Mutating an antibody Fv against a CPXCG motif protein

The target is a CPXCG motif-containing cysteine-rich protein from Gammaproteobacteria: MTAQGLQESSVYCPYCGESISVLLNPEDVGLDYIEDCQVCCRPIEFRLREQAGGWLEAEVRSDVE

The starting Fv is: VH: EVQLQQSGPELVKPGASVKMSCKASGYTFTDYFSHWVKQKPGQGLEWIGFIDPETDYTKYNEKFKGKATLTSDKSSSTAYMELSSLTSKDSAVYYCARDDFGKGALAYWGQGTTLTVSS VL: DVLMTQTPLSLPVSLGDQASISCRSSQSSVSSNRNNLLEWYLQKPGQSPKLLIYKISNRDSGVPDRFSGSGSGTDFTLKISRVEAEDLGVYYCFQPGSRPSTFGGGTKLEIK

Here is the predicted structure of the unmutated complex.
Amino acid sequence: MTAQGLQESSVYCPYCGESISVLLNPEDVGLDYIEDCQVCCRPIEFRLREQAGGWLEAEVRSDVE
Amino acid sequence: EVQLQQSGPELVKPGASVKMSCKASGYTFTDYFSHWVKQKPGQGLEWIGFIDPETDYTKYNEKFKGKATLTSDKSSSTAYMELSSLTSKDSAVYYCARDDFGKGALAYWGQGTTLTVSS
Amino acid sequence: DVLMTQTPLSLPVSLGDQASISCRSSQSSVSSNRNNLLEWYLQKPGQSPKLLIYKISNRDSGVPDRFSGSGSGTDFTLKISRVEAEDLGVYYCFQPGSRPSTFGGGTKLEIK
């Protein structure tokens, strides 16, 4: 059994607005995780959904309290 | 206000199947994942899996593959769990829970459904 | 699977005491460019579990400030600065950051 490879995608950073490239792992579907923005270094919150056909879609939000 | 109303207690015989429900209110059902958790009497908690009601994607704890089947019905805002081939080891309280993106993975809990499997 | 080990299993206290509960994970969830995640839940007798702490140290809405979470890597702690009667029950740590998501075995906070 082989693991599905990472998918490259783009999201807009909720802090700085830059379009950034991200790598999405199908094993992370349903996990909430945090990765820093490559541009502004602020922590982006991620949630992945798996769509029909198997491609991954990322929902992002800022960690604003 | 977020509420998860679970179906009532179940008393079943070994070998049967049971389908329990978790009716959501106070939020858009398809925007959040529904999780299921098992608690045997006097014991701790075990994560069973989740369903994404928007896409019907499911992910299971390997321990529960073949035992639990998660489904949902968008029109009634209800998540379901079916447990098959019941044995006394399946006697437990089963909770549904909703995530809260950006906060806790199990931020809101139902009241639990007690399943008793007796010969 | 990430194994979550809680100590102690039972923690008898007097009201007003400080309490400290430990949770250790078998592996770190910061294996890449990710922040670590850990949650704490309280289950009072006859009730469903309730979220207390998310993201290691953030209190959920309505949780008193006598509860604090801390930790990093594989070692995490929940502290209660002055135990009150409503704090009694079983505390569970939970890692939501890798599948299968796993609970610790629980720590029962009870009166001496």

Heavy- and light-chain residues carry the prefixes H: and L:, and unprefixed residues belong to the target. Numbering is sequential along each chain. All structures and effects on binding are computed, not measured.

The site spans an acidic stretch with hydrophobic patches, Glu27 to Glu35, and strands bearing Arg47, Arg49 and Arg61. The heavy chain meets Val29, Gly30 and these arginines, while the light chain lies over Leu31, Tyr33 and Ile34. Each variant is made from and compared with the reference, the best design so far.

Problem. Does L:Arg34 to His with L:Asn35 to Lys strengthen, weaken or preserve binding?

Solution. It roughly preserves it, by this estimate. L:His34 gives up salt bridges to Asp28 and Glu35 and only grazes Ile34, against which L:Lys35 now rests. The bridge from H:Glu54 to Arg49 also disappears. These charge pairs seem dispensable, although the new packing may compensate. The reference stays.

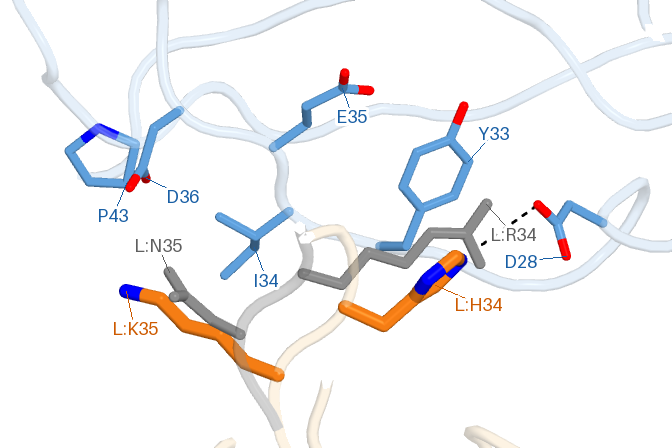
L:Arg34 to His and L:Asn35 to Lys, old side chains gray and new orange, with target Asp28, Tyr33, Ile34 and Glu35 in blue. Here and below, any dashes link polar atoms that lie close in one sampled model; the discussion ignores those that don't recur across predictions.

Problem. After H:Asp52 to Ser and L:Pro96 to Leu, does binding go down?

Solution. Yes, predicted binding falls sharply. In the reference, H:Asp52 forms a salt bridge with Arg49, and L:Pro96 brushes Leu31. The variant cannot be placed reliably on the target. Losing the acid is a plausible cause, but replacing proline could also reshape CDR-L3.

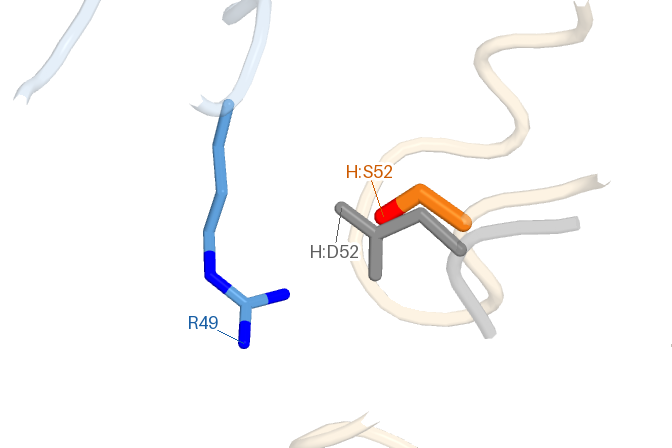
H:Asp52 to Ser, with target Arg49.

Problem. Is the variant with H:Tyr32 to Trp and H:Asp99 to Ser worse than the reference?

Solution. Yes, it is predicted to be far worse. H:Tyr32 only skims Arg47, whereas H:Asp99 pairs with its charge, despite lying near the acidic Asp32. With no dependable model of the variant, either the missing charge or the bulkier ring could be responsible.

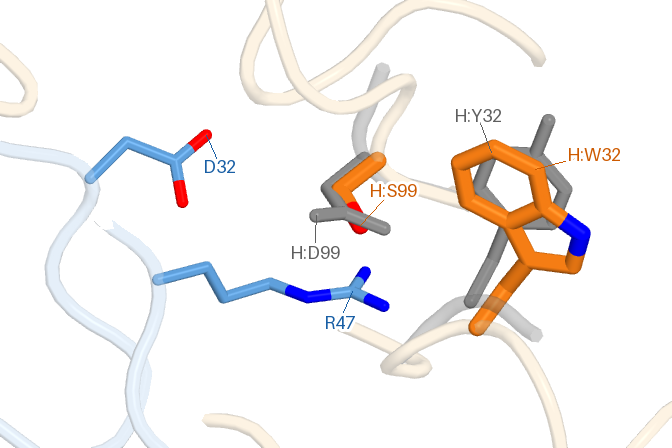
H:Tyr32 to Trp and H:Asp99 to Ser, with target Asp32 and Arg47.

Problem. Is binding gained or reduced with H:Asp100 to Glu and L:Arg34 to Leu?

Solution. Neither; the prediction is about level. Either acid at H:100 hardly reaches Asp32. L:Leu34 trades the arginine's salt bridges for hydrophobic contact with Leu31, and L:Asn33 settles against Tyr33. Again those bridges appear replaceable, and the reference stays.

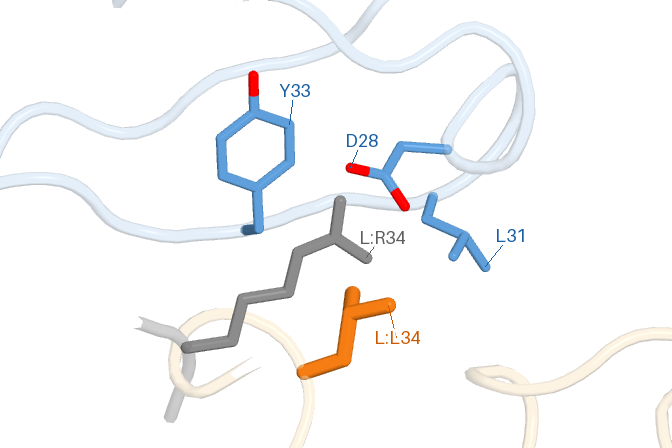
L:Arg34 to Leu near target Asp28, Leu31 and Tyr33, with the old binder overlaid on the new pose.

Problem. What is the best estimate for L:Gly97 to Ser: stronger, weaker or preserved binding?

Solution. About preserved, by this estimate. Glycine and serine both make only glancing contact with Leu31, suggesting room for a small side chain but no partner for its hydroxyl. L:Arg34 loses its packing against Glu35. The mutation is not kept.

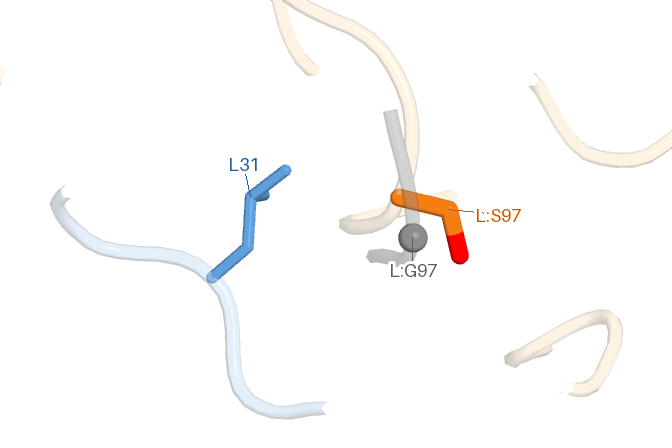
L:Gly97 to Ser, with target Leu31.

Problem. Does binding drop after L:Arg34 to His and L:Asn35 to Glu?

Solution. No, computed binding stays about level. L:His34 keeps the contact with Tyr33 and replaces the salt bridges with a hydrogen bond to Asp28, while L:Glu35 finds no lasting partner. Alongside this histidine, L:35 apparently accepts either charge. The starting design remains the reference.

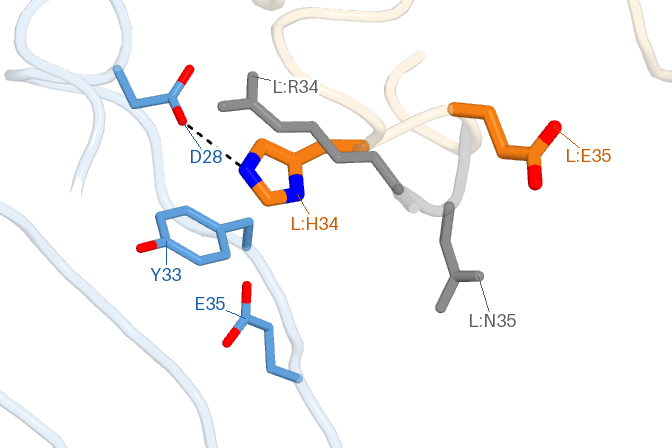
L:Arg34 to His and L:Asn35 to Glu near target Asp28, Tyr33 and Glu35, with the old binder overlaid on the new pose.

Problem. Does H:Glu54 to Arg with L:Pro100 to Gly make a worse binder?

Solution. No, it is predicted to be better. The local contacts do not explain this: H:Arg54 still lies against Arg49, but like charges replace a salt bridge, and neither residue at L:100 steadily touches the target. Elsewhere, H:Lys59 gains hydrogen bonds to the backbones of Glu27 and Val29, and L:Ser98 meets Glu27, while H:Thr30 and L:Arg99 lose hydrogen bonds. The interface may have resettled, though neither mutation can be credited alone. Both enter the reference.

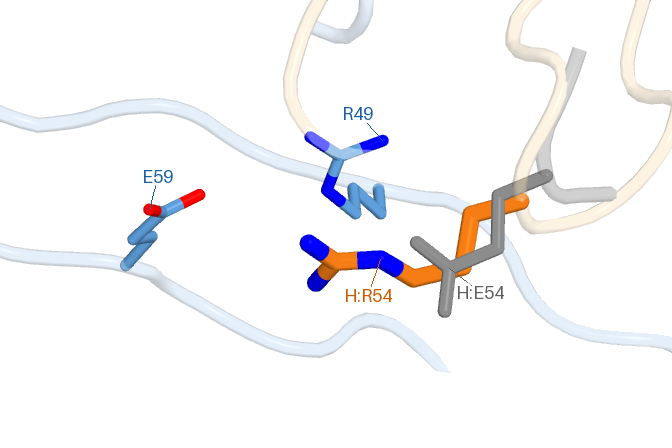
H:Glu54 to Arg, with target Arg49 and Glu59.

Problem. Is binding gained or reduced with H:Phe50 to Leu and H:Arg54 to Tyr?

Solution. Reduced, in the prediction. H:Phe50 covers Val29 and Gly30, but leucine reaches only Gly30. H:Tyr54 maintains contact with Arg49, whose hydrogen bond to the binder backbone shifts from H:Asp31 to H:Thr30. Uncovering the hydrophobic Val29 may be the cost, although the tyrosine could contribute.

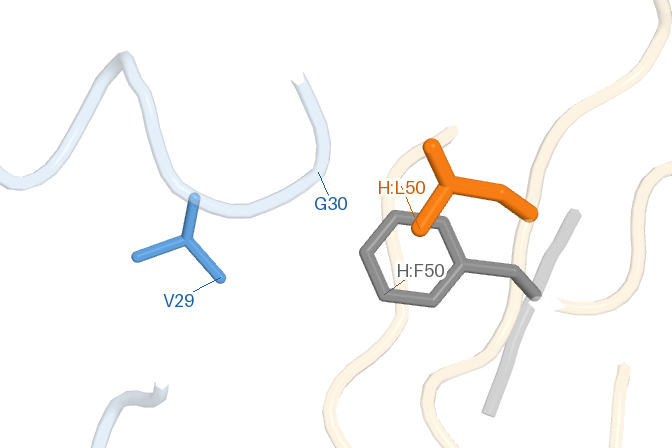
H:Phe50 to Leu, with target Val29 and Gly30.

Problem. Would L:Leu37 to Ala with L:Lys55 to His strengthen, weaken or preserve binding?

Solution. Weaken it, by this estimate. Histidine, shorter than lysine and mostly neutral, loses the salt bridge to Glu45. Alanine gives up the leucine's faint contacts with Leu31 and Asp32. The bridge is the more obvious loss, but its effect is not isolated.

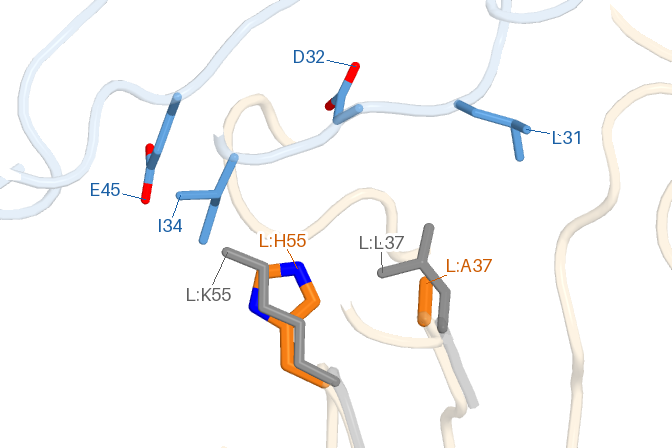
L:Lys55 to His and L:Leu37 to Ala, with target Leu31, Asp32, Ile34 and Glu45.

Problem. After L:Ser32 to Arg and L:Arg34 to Phe, does binding go down?

Solution. Yes, modelled binding goes down. L:Phe34 leans on Leu31 in place of bridging to Asp28 and Glu35, and L:Arg32 scarcely reaches Glu35. H:Lys59 and H:Gly102 also lose hydrogen bonds to Glu27 and Asp32, respectively. Since earlier variants tolerate losing L:Arg34, the new side chains or the changed reference may account for the decline.

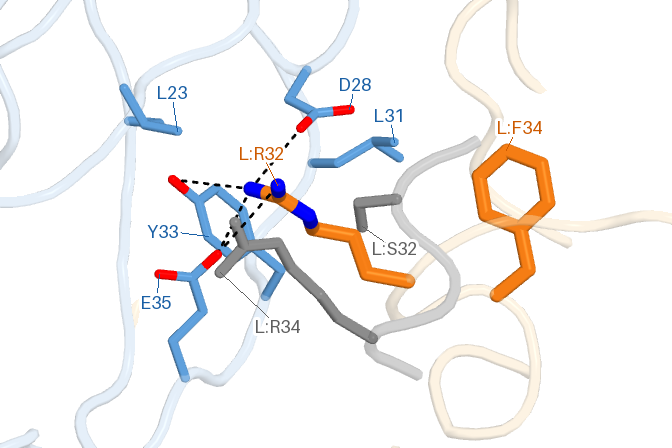
L:Arg34 to Phe and L:Ser32 to Arg near target Asp28, Leu31, Tyr33 and Glu35, with the old binder overlaid on the new pose.

Problem. Is the variant with H:Phe33 to Trp and H:Asp99 to Ala worse than the reference?

Solution. Yes, it is computed to be much worse. In the reference, H:Phe33 sits against Gly30 and Arg47, and H:Asp99 bridges to that same arginine. The variant yields no trustworthy pose. This echoes the earlier removal of H:Asp99 and suggests the acid matters, though each case includes a new tryptophan.

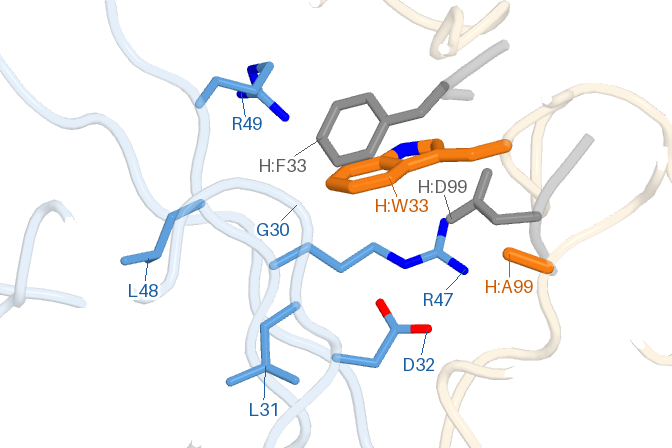
H:Phe33 to Trp and H:Asp99 to Ala, with target Gly30, Asp32, Arg47 and Arg49.

Problem. Is binding gained or reduced with H:Phe101 to Thr?

Solution. Reduced, as modelled. The phenyl ring nestles among Asp32, Glu45, Phe46, Arg47, Glu59 and Arg61, whereas threonine merely brushes Asp32 and the two arginines. H:Phe33 also loses its packing against Arg47, and a new salt bridge from H:Arg54 to Glu59 does not make up the difference. This charged patch probably suits a broad ring because its long side chains offer nonpolar surface.

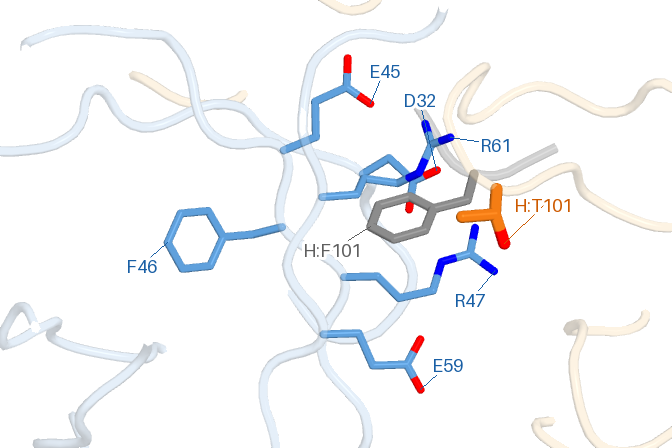
H:Phe101 to Thr, with target Asp32, Glu45, Phe46, Arg47, Glu59 and Arg61.

Problem. Does H:Phe101 to Leu with L:Ser32 to Leu strengthen, weaken or preserve binding?

Solution. It weakens it, by this estimate. H:Leu101 retains only Arg47 and Arg61 from the ring's partners, and L:32 has no stable contact before or after. Taken with the threonine variant, this suggests that H:101 needs size or flatness as well as hydrophobicity.

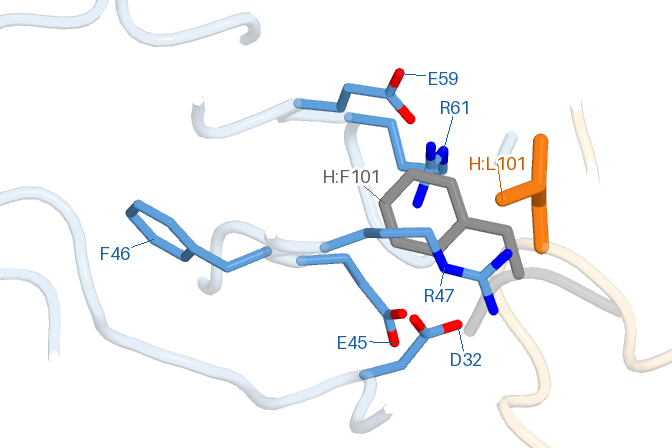
H:Phe101 to Leu, with target Asp32, Glu45, Phe46, Arg47, Glu59 and Arg61.

Problem. Does binding fall after H:Tyr32 to Gln?

Solution. No, predicted binding rises instead. Tyrosine only grazes Arg47 and Arg49, while glutamine hydrogen-bonds to Arg47. The backbones of H:Thr30 and H:Asp99 gain bonds to Arg49 and Arg47, respectively, though H:Gly102 loses its bond to Asp32. A flexible amide probably presents an acceptor to the arginine more easily than a rigid phenol does. The mutation joins the reference.

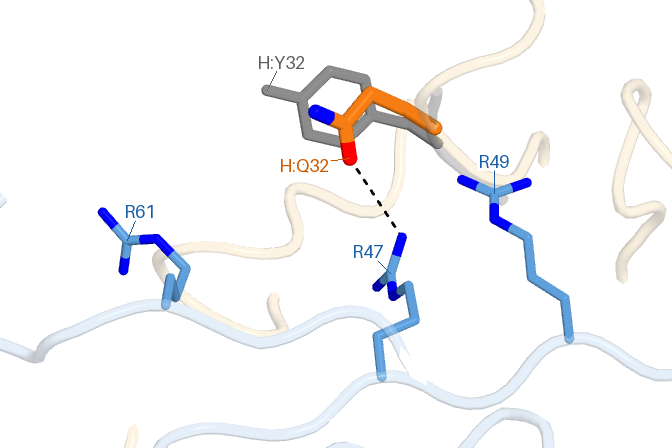
H:Tyr32 to Gln, with target Arg47, Arg49 and Arg61.

Problem. Does H:Phe33 to Trp with L:Ser98 to Leu bind worse than the reference?

Solution. Yes, it is expected to bind worse. Tryptophan keeps Gly30 and Arg47 but loses Arg49, and H:Phe50 comes away from Val29. L:Leu98 rests on Leu31, which serine only skims. The larger ring may disturb the neighbouring aromatic packing, although the leucine cannot be excluded. The drop is milder than when this tryptophan accompanies H:Asp99 to Ala, again implicating that acid.

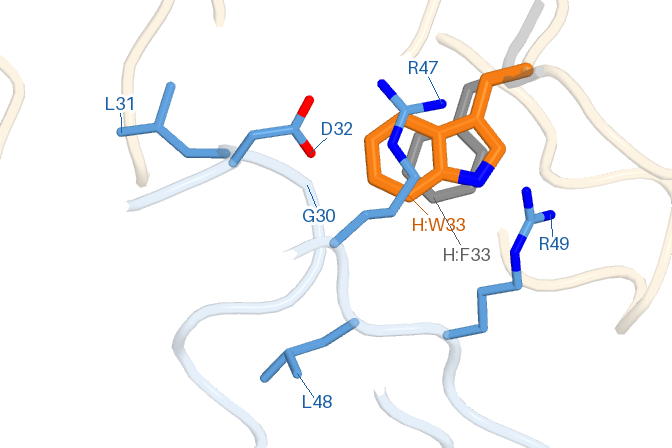
H:Phe33 to Trp, with target Gly30, Arg47 and Arg49.

The best design carries H:Tyr32 to Gln, H:Glu54 to Arg and L:Pro100 to Gly. It is predicted to bind far better than the start, and its interface is modelled with moderate confidence. Its sequence is: VH: EVQLQQSGPELVKPGASVKMSCKASGYTFTDQFSHWVKQKPGQGLEWIGFIDPRTDYTKYNEKFKGKATLTSDKSSSTAYMELSSLTSKDSAVYYCARDDFGKGALAYWGQGTTLTVSS VL: DVLMTQTPLSLPVSLGDQASISCRSSQSSVSSNRNNLLEWYLQKPGQSPKLLIYKISNRDSGVPDRFSGSGSGTDFTLKISRVEAEDLGVYYCFQPGSRGSTFGGGTKLEIK

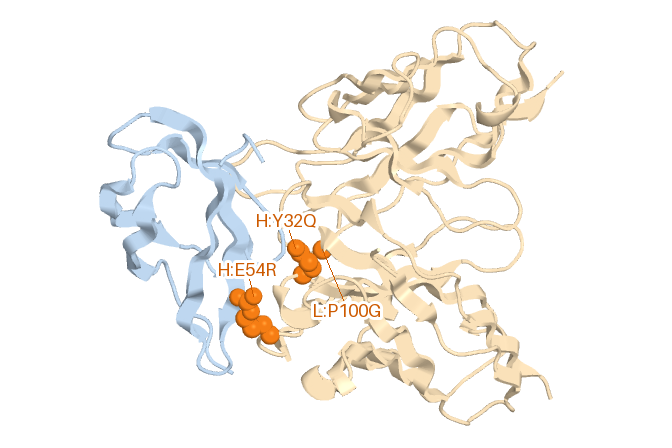
The final complex, target pale blue and binder pale orange, with side chains that differ from the start as orange spheres.

The predictions favor a binder that surrounds Arg47 and Arg49 with rings and hydrogen-bond acceptors. Single mutations support phenylalanine at H:101 and glutamine at H:32. Paired mutations point, less firmly, to aspartates at H:52 and H:99, phenylalanines at H:33 and H:50, and lysine at L:55 facing Glu45. H:Arg54 and L:Gly100 are favored as a pair.

L:34, L:35 and L:97 tolerate some changes without predicted gain, although L:Phe34 with L:Arg32 is disfavored. The changes to avoid are shrinking the rings at H:50 and H:101, enlarging the one at H:33 and, above all, removing the acid at H:52 or H:99, which accompanies every large predicted loss.